The binder covers a mostly helical surface of a bacterial DUF488 domain-containing protein. One helix runs through the site, mixing small and hydrophobic side chains with polar ones, and a loop and the end of another helix flank it. The binder, a 94-residue miniprotein, lays a β-sheet across this surface. All structures and changes in binding described here are computed from predicted interfaces, and none is measured.

Target sequence: MPANQHPIVYTIGHGTKDFHAIAAVLDNYRIATLIDVRSRPYSRHAPDFRRETLSPLARTAGFGYRWFGNTLGGLDETPHPASFLASITQVISLARTAPVALLCAEGEPTGCHRSTLLAPRLEDMGARVVHILPDGSARPHQPTLGF

Starting binder sequence: MLLGIIEREVNGKTYDIWIIAYEKDIYVIVLLRYENVLAAVSFKAKDGDPENPYEALVYKAGEEKPIYEFKGKDLKEGLERLYDIIEEEQKLSQ

Computed backbone of the complex, before any changes:
């Protein structure tokens, strides 16, 4: 592991924004790779974020794109542990070399599976999770217990 | 819980081997450094077999069914078998 720093994993939700707005925020945080954790990466109301559209948009804008929704998605109540852990370790491994952002549909992190499922597992595994909010600012993941 | 990461070089390529305690089992995740998960191995405790208390299940990246099963007595033996699998996968990718 890096000697003095936990790898940072950002999260971001697209909400009602188009890709151009999201890309500007990703640039501000120097994100190298967008990791899509939506179980169903399509939307009639957010066409930029349909997987077949988003992947080439991201690559043209200079971002890597990966879809991990089959293992890290919010709709799978009991993913196979080996597959889940493999995806978690790959996220952290990517984050060790360059900043990454997990992409969710919901703009707010509260109540989203990025906060309730993914961030606790990533932090147990040595990452530091930072949520990008709808206004473009960022805050470290905080436990919800009594807070 | 991450128990450790072991670095292993096989045929000039570096693999990171993550050892993770998760629920009652040990998982070993093998990554070709910064790229794809090559294999995932779970070491599950088995009832009633004192010589081979663990079943090791090896998963190829992206697959939910194991491609190898073997019995193991401890993590060291499981890692030794895993190194052979890594070497074999390198031959197939070339």

At the start, binder residues L2, W18 and I20 gather around target M125, with W18 also reaching T89 and I92. Binder Y22 and Y27 cover target P81 and L85, while I29 and V37 lie farther along the helix, over A86. At the edges, binder Y59 meets target H80, Y34 rests on T97, and the backbone of E35 hydrogen bonds to Q90. Each round mutates the current lead, initially this design, and is compared with it.

With L2Q in place, the binder is predicted to underperform the starting design. The leucine, on the first strand, lies against target M125, whereas glutamine only grazes M125 and D124. A polar amide is probably a poorer partner for methionine, and new contacts elsewhere, such as binder A40 with target A86, do not compensate. L2 stays.

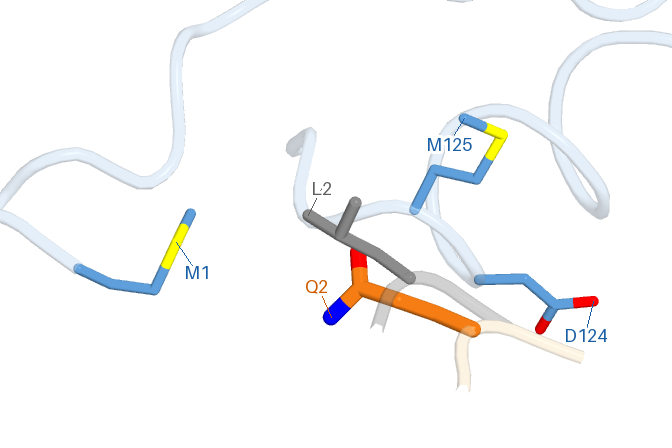
Binder mutation L2Q beside target D124 and M125, with the old side chain in gray, the new one in orange and target residues in blue. These views use one predicted model apiece and draw its polar contacts as dashes; some don't hold up in repeat predictions, and the text doesn't count them.

Y59N yields a binder expected to grip the target more firmly. The tyrosine, on the fifth strand, hydrogen bonds to target H80 and leans on H80 and A82. Asparagine makes no lasting contact, and binder I29 also leaves target L85. These losses do not explain the gain, although a bulky ring beside the target's loop may be awkward to accommodate. This variant becomes the current lead.

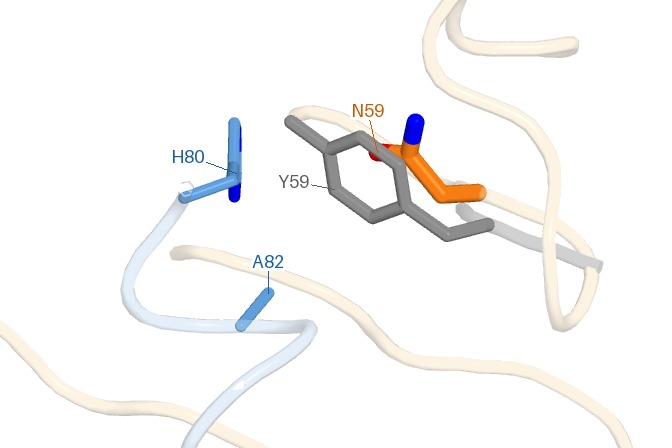
Binder mutation Y59N with target H80 and A82.

Our model suggests that I20K together with E35I severely hinders recognition of the target. No reliable bound arrangement emerges. In the lead, I20 sits on target L85 and M125, and E35 bonds to Q90 through its backbone. Putting a charge into that hydrophobic patch looks costly, but so might replacing an acid near target R66, and the pair cannot be separated. Both are dropped.

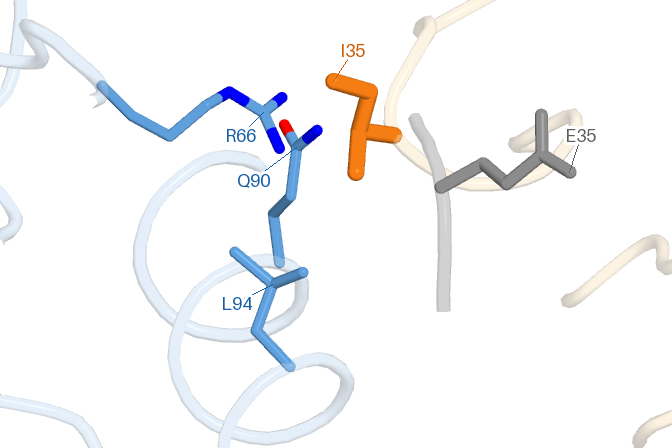
Binder mutation E35I, overlaid on the earlier pose, with target R66, Q90 and L94.

The predicted effect of N36P on affinity is strongly detrimental. N36, on the fourth strand, only brushes target Q90, yet the proline variant cannot be placed on the target with confidence. Proline removes a backbone NH and restricts the chain, which this stretch of the current lead may not tolerate. The lead is unchanged.

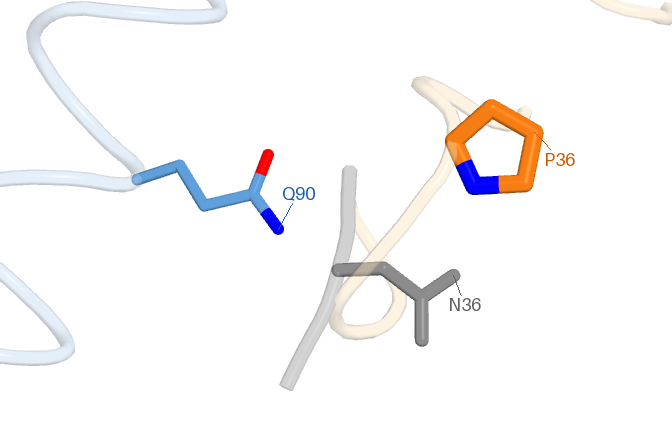
Binder mutation N36P, overlaid on the earlier pose, with target Q90.

Carrying V37D, the binder falls far short of the current lead in the model. Valine rests on target A86, and with aspartate there is no dependable pose. An alanine methyl group offers a carboxylate nothing in exchange for the water it would shed, a likely reason for the loss. V37 is retained.

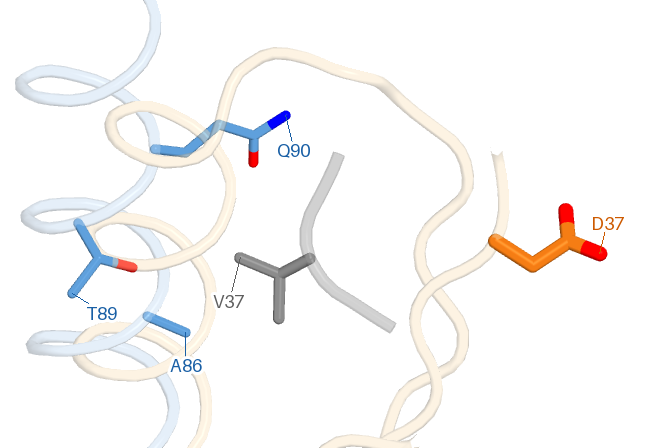
Binder mutation V37D, overlaid on the earlier pose, with target A86, T89 and Q90.

I20V gives a binder with a weaker predicted hold on the target. Valine touches the same target residues as isoleucine, L85 and M125, while binder I29 regains L85 and the V37 backbone bonds to Q90. The contacts alone do not account for the decline, but a side chain one carbon shorter may fill the hydrophobic patch less snugly. The lead keeps I20.

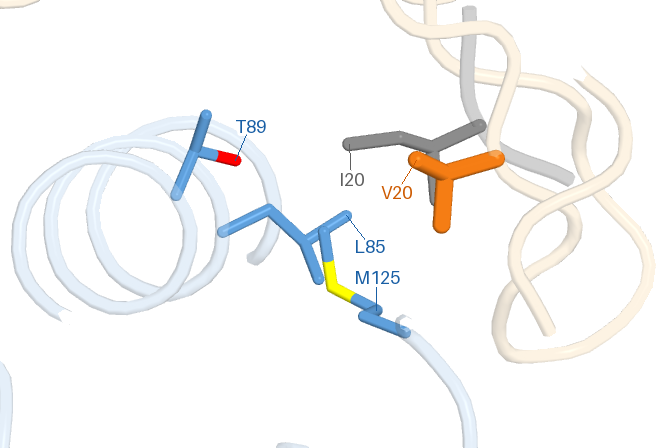
Binder mutation I20V with target L85, T89 and M125.

The model indicates that V37Y greatly impairs recognition. Tyrosine keeps the valine's contact with target A86 and adds Q90, but the binder shifts. Its Y27 comes off target P81, A82 and L85, and V28 takes over part of that surface. The ring is probably too large for a spot where the sheet runs close to the helix. With aspartate also faring badly, this lead appears to favor a compact, nonpolar residue here, and valine remains.

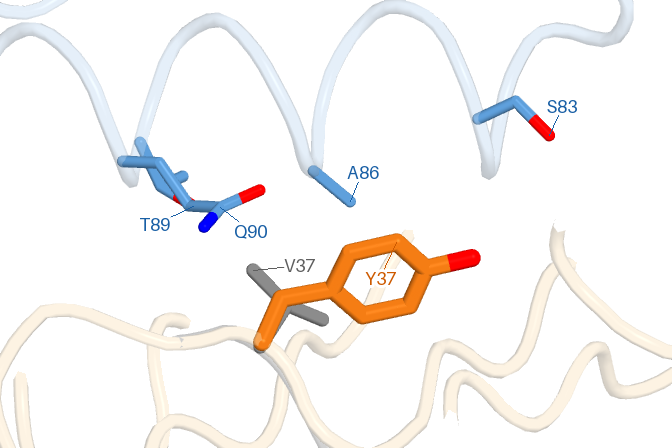
Binder mutation V37Y with target S83, A86, T89 and Q90.

For N36P combined with F43M, the expected effect on affinity is again heavily detrimental. Both lie on the fourth strand, where N36 skims target Q90 and F43 has no stable contact with the target. The variant has no trustworthy pose. Proline alone does the same to this lead, so all we learn about methionine is that it brings no rescue. Neither is adopted.

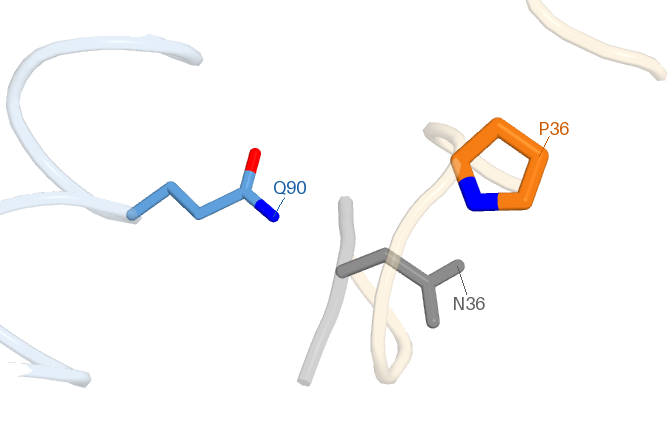
Binder mutation N36P, overlaid on the earlier pose, with target Q90.

With N36T, the binder is predicted to trail the current lead by a wide margin. The faint contact with target Q90 disappears and the binder moves, taking its Y27 away from P81, A82 and L85 and bringing V28 onto P81 and A40 onto A82. So light a contact hardly explains so large a loss. Position 36 may instead matter through the local backbone shape, and it stays asparagine for this round.

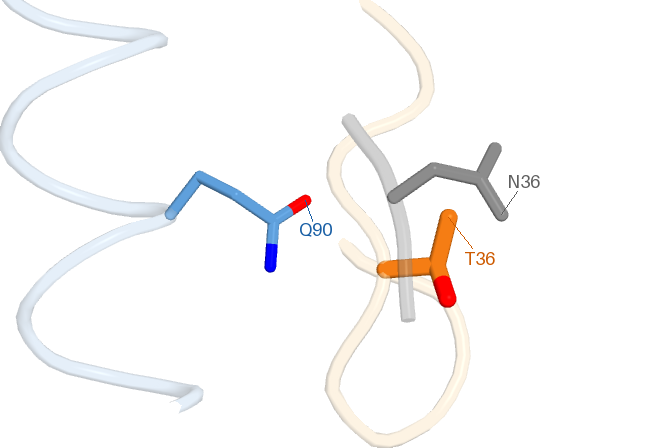
Binder mutation N36T with target Q90.

Y22P produces a binder computed to grip far less firmly. In the lead, this second-strand tyrosine spans target P81, L85 and R121, and without it no convincing complex forms. Proline both removes the broad ring and interrupts the backbone hydrogen bonding a strand relies on, so either could be responsible. The mutation is discarded.

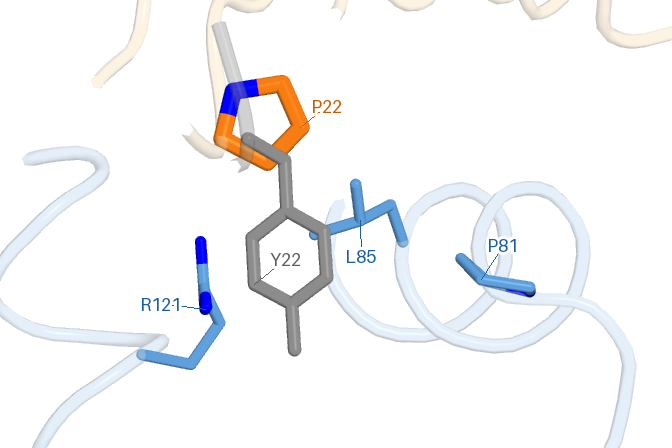
Binder mutation Y22P, overlaid on the earlier pose, with target P81, L85 and R121.

According to the model, R33E leaves recognition about the same. The loop arginine just reaches target S93, and glutamate makes no steady contact, so the charge here seems unimportant. The pose does shift: binder Y27 leaves P81, A82 and L85, while I26 meets P81, Y22 meets F84 and W18 meets R96. These replacements may offset the loss, which cautions against blaming Y27 alone for the results of other shifted poses. The lead keeps R33.

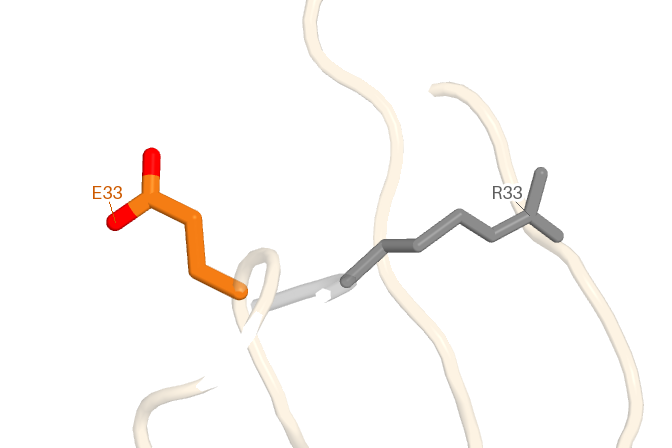
Binder mutation R33E, with the old binder overlaid on the new pose and no target residue near enough to draw.

The predicted effect of Y34H with A56V on affinity is beneficial. In the loop, Y34 rests on target T97 and bonds to S93 through its backbone, whereas histidine only grazes T97. Position 56, on the fifth strand, has no regular contact with the target as either residue. The new interactions are hydrogen bonds, from binder N36 to target R66 and from the V37 backbone to Q90. The loop and its adjoining strand may settle better, though neither mutation can be credited separately. Both enter the current lead.

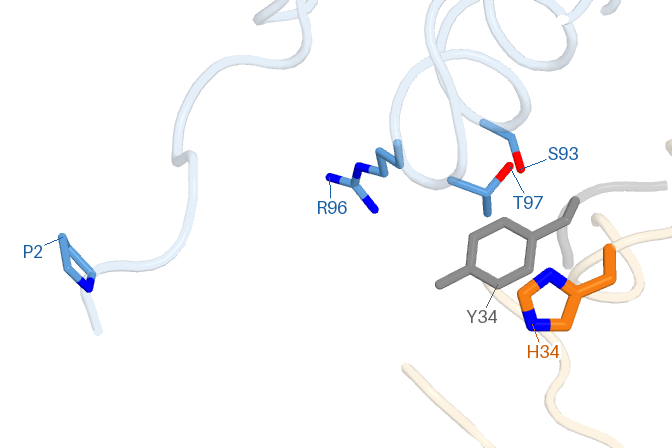
Binder mutation Y34H with target S93, R96 and T97.

With N36P introduced on this new background, the binder outperforms the current lead in the prediction. The asparagine's hydrogen bond to target R66 gives way to a proline ring nestled against A86 and Q90. Binder V37 leaves A86, and the E35 and V37 backbones release Q90, but W18 gains S93, I29 gains L85 and L31 gains T89.

The same mutation is very damaging before Y34H and A56V are present. One or both presumably let the chain adopt a shape that suits proline, whose compact ring can then fit over the target's alanine. N36P is carried forward.

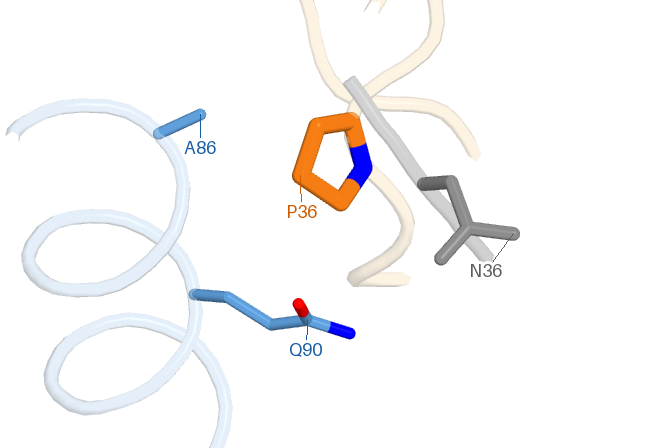
Binder mutation N36P, with the old binder overlaid on the new pose, beside target A86 and Q90.

Y22F yields a binder expected to hold the target about as firmly as the current lead. Phenylalanine still covers target P81 and L85 but no longer reaches R121. The ring therefore seems to do the useful work, with little owed to the hydroxyl or the arginine contact. Absent a gain, Y22 stays.

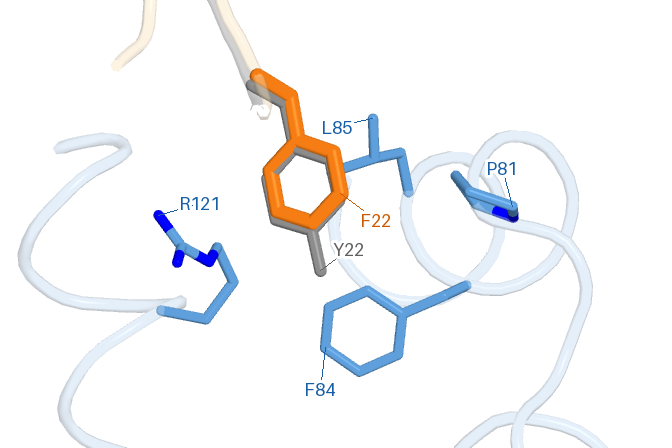
Binder mutation Y22F with target P81, F84, L85 and R121.

Our model suggests that Y27R with H34T sharply weakens recognition. No credible pose remains. In the lead, Y27 on the third strand covers target P81, A82 and L85. H34 now hydrogen bonds to both the backbone and side chain of S93, bonds to Q90 through its own backbone, and touches L94. Arginine brings charge to a nonpolar patch and threonine lacks histidine's reach, so either could do the harm. Neither is kept.

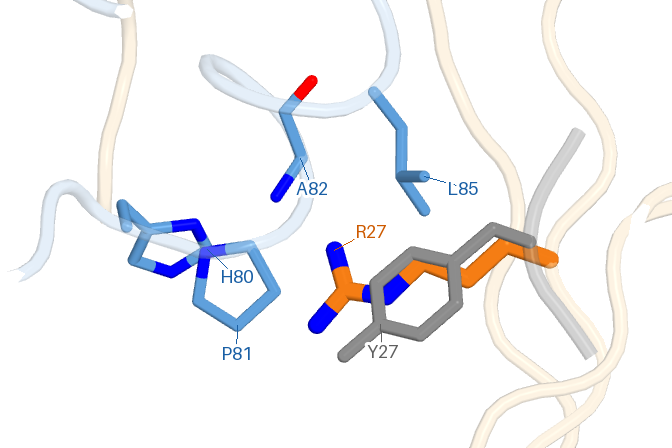
Binder mutation Y27R, overlaid on the earlier pose, with target H80, P81, A82 and L85.

The computed effect of Y27L on affinity is strongly detrimental. Leucine retains target A82 but loses P81 and L85, and binder I20 and I29 also come away from L85. Hydrophobicity alone is evidently insufficient: the broad aromatic ring probably bridges this end of the helix and helps seat its neighbors. The tyrosine is preserved.

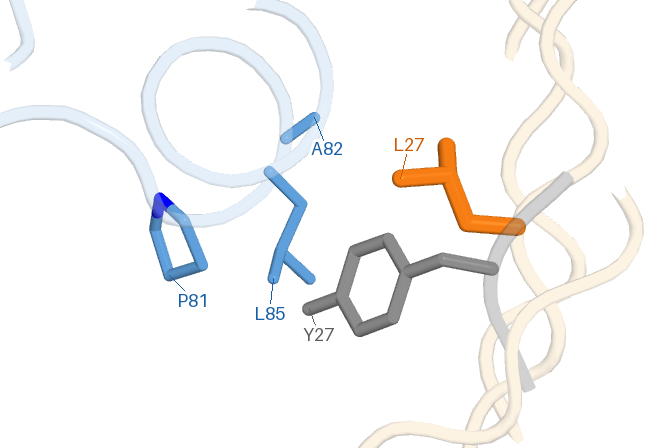
Binder mutation Y27L with target P81, A82 and L85.

With E64L in place, the binder is predicted to do far worse than the current lead. The loop glutamate makes only glancing contact with target H80, yet the leucine variant has no reliable placement. That contact does not explain the result, though an exposed loop may simply prefer a polar residue. E64 is left as it is.

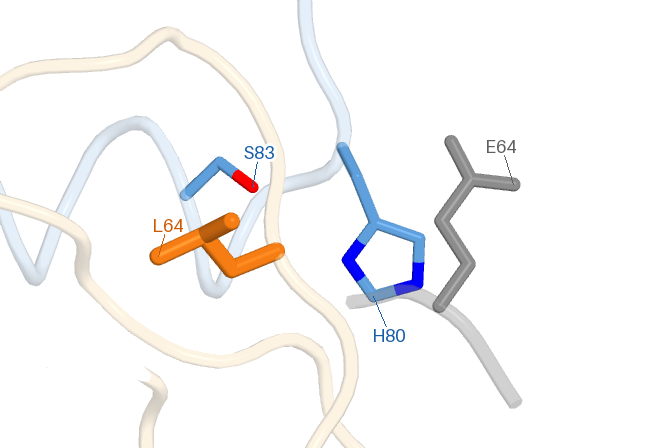
Binder mutation E64L, overlaid on the earlier pose, with target H80 and S83.

The best design overall carries Y34H, N36P, A56V and Y59N. It has a confidently modelled interface and is predicted to bind far better than the starting design.

Final binder sequence: MLLGIIEREVNGKTYDIWIIAYEKDIYVIVLLRHEPVLAAVSFKAKDGDPENPYEVLVNKAGEEKPIYEFKGKDLKEGLERLYDIIEEEQKLSQ

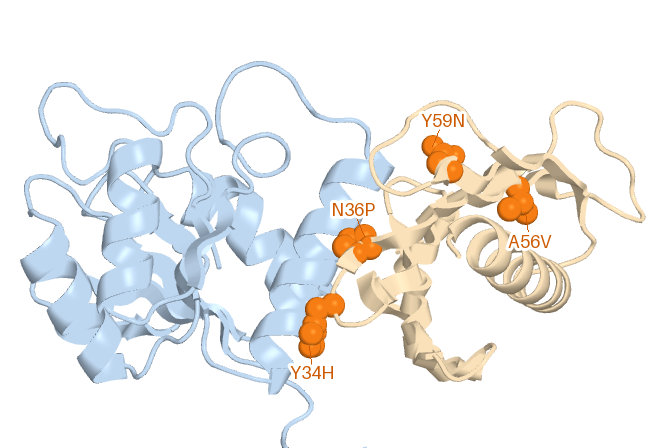
The final complex, with the target in pale blue, the binder in pale orange and side chains that differ from the start as orange spheres.

For this target, the predictions favor close nonpolar coverage of P81, L85, T89 and M125. That means aromatic rings at binder positions 22 and 27, with tyrosine or phenylalanine serving at 22, isoleucine over valine at 20, and leucine over glutamine at 2. Binder W18, I29 and L31 complete the cover around target T89, although their identities are untested. Target A86 seems to suit a compact nonpolar partner, either V37 or, when H34 and V56 are present, P36. Polar contacts border this core: binder H34 bonds to target S93, E35 forms a salt bridge with R66 and a hydrogen bond with Q90, and the backbone of the first strand bonds to D124.

The predictions argue against charge or bulk at binder position 37, proline at 22, and leucine at 27 or 64. Near target H80 they prefer asparagine to tyrosine at position 59, despite the lost contacts. Position 36 depends on its surroundings, so a mutation that fares poorly there deserves another look once nearby residues change.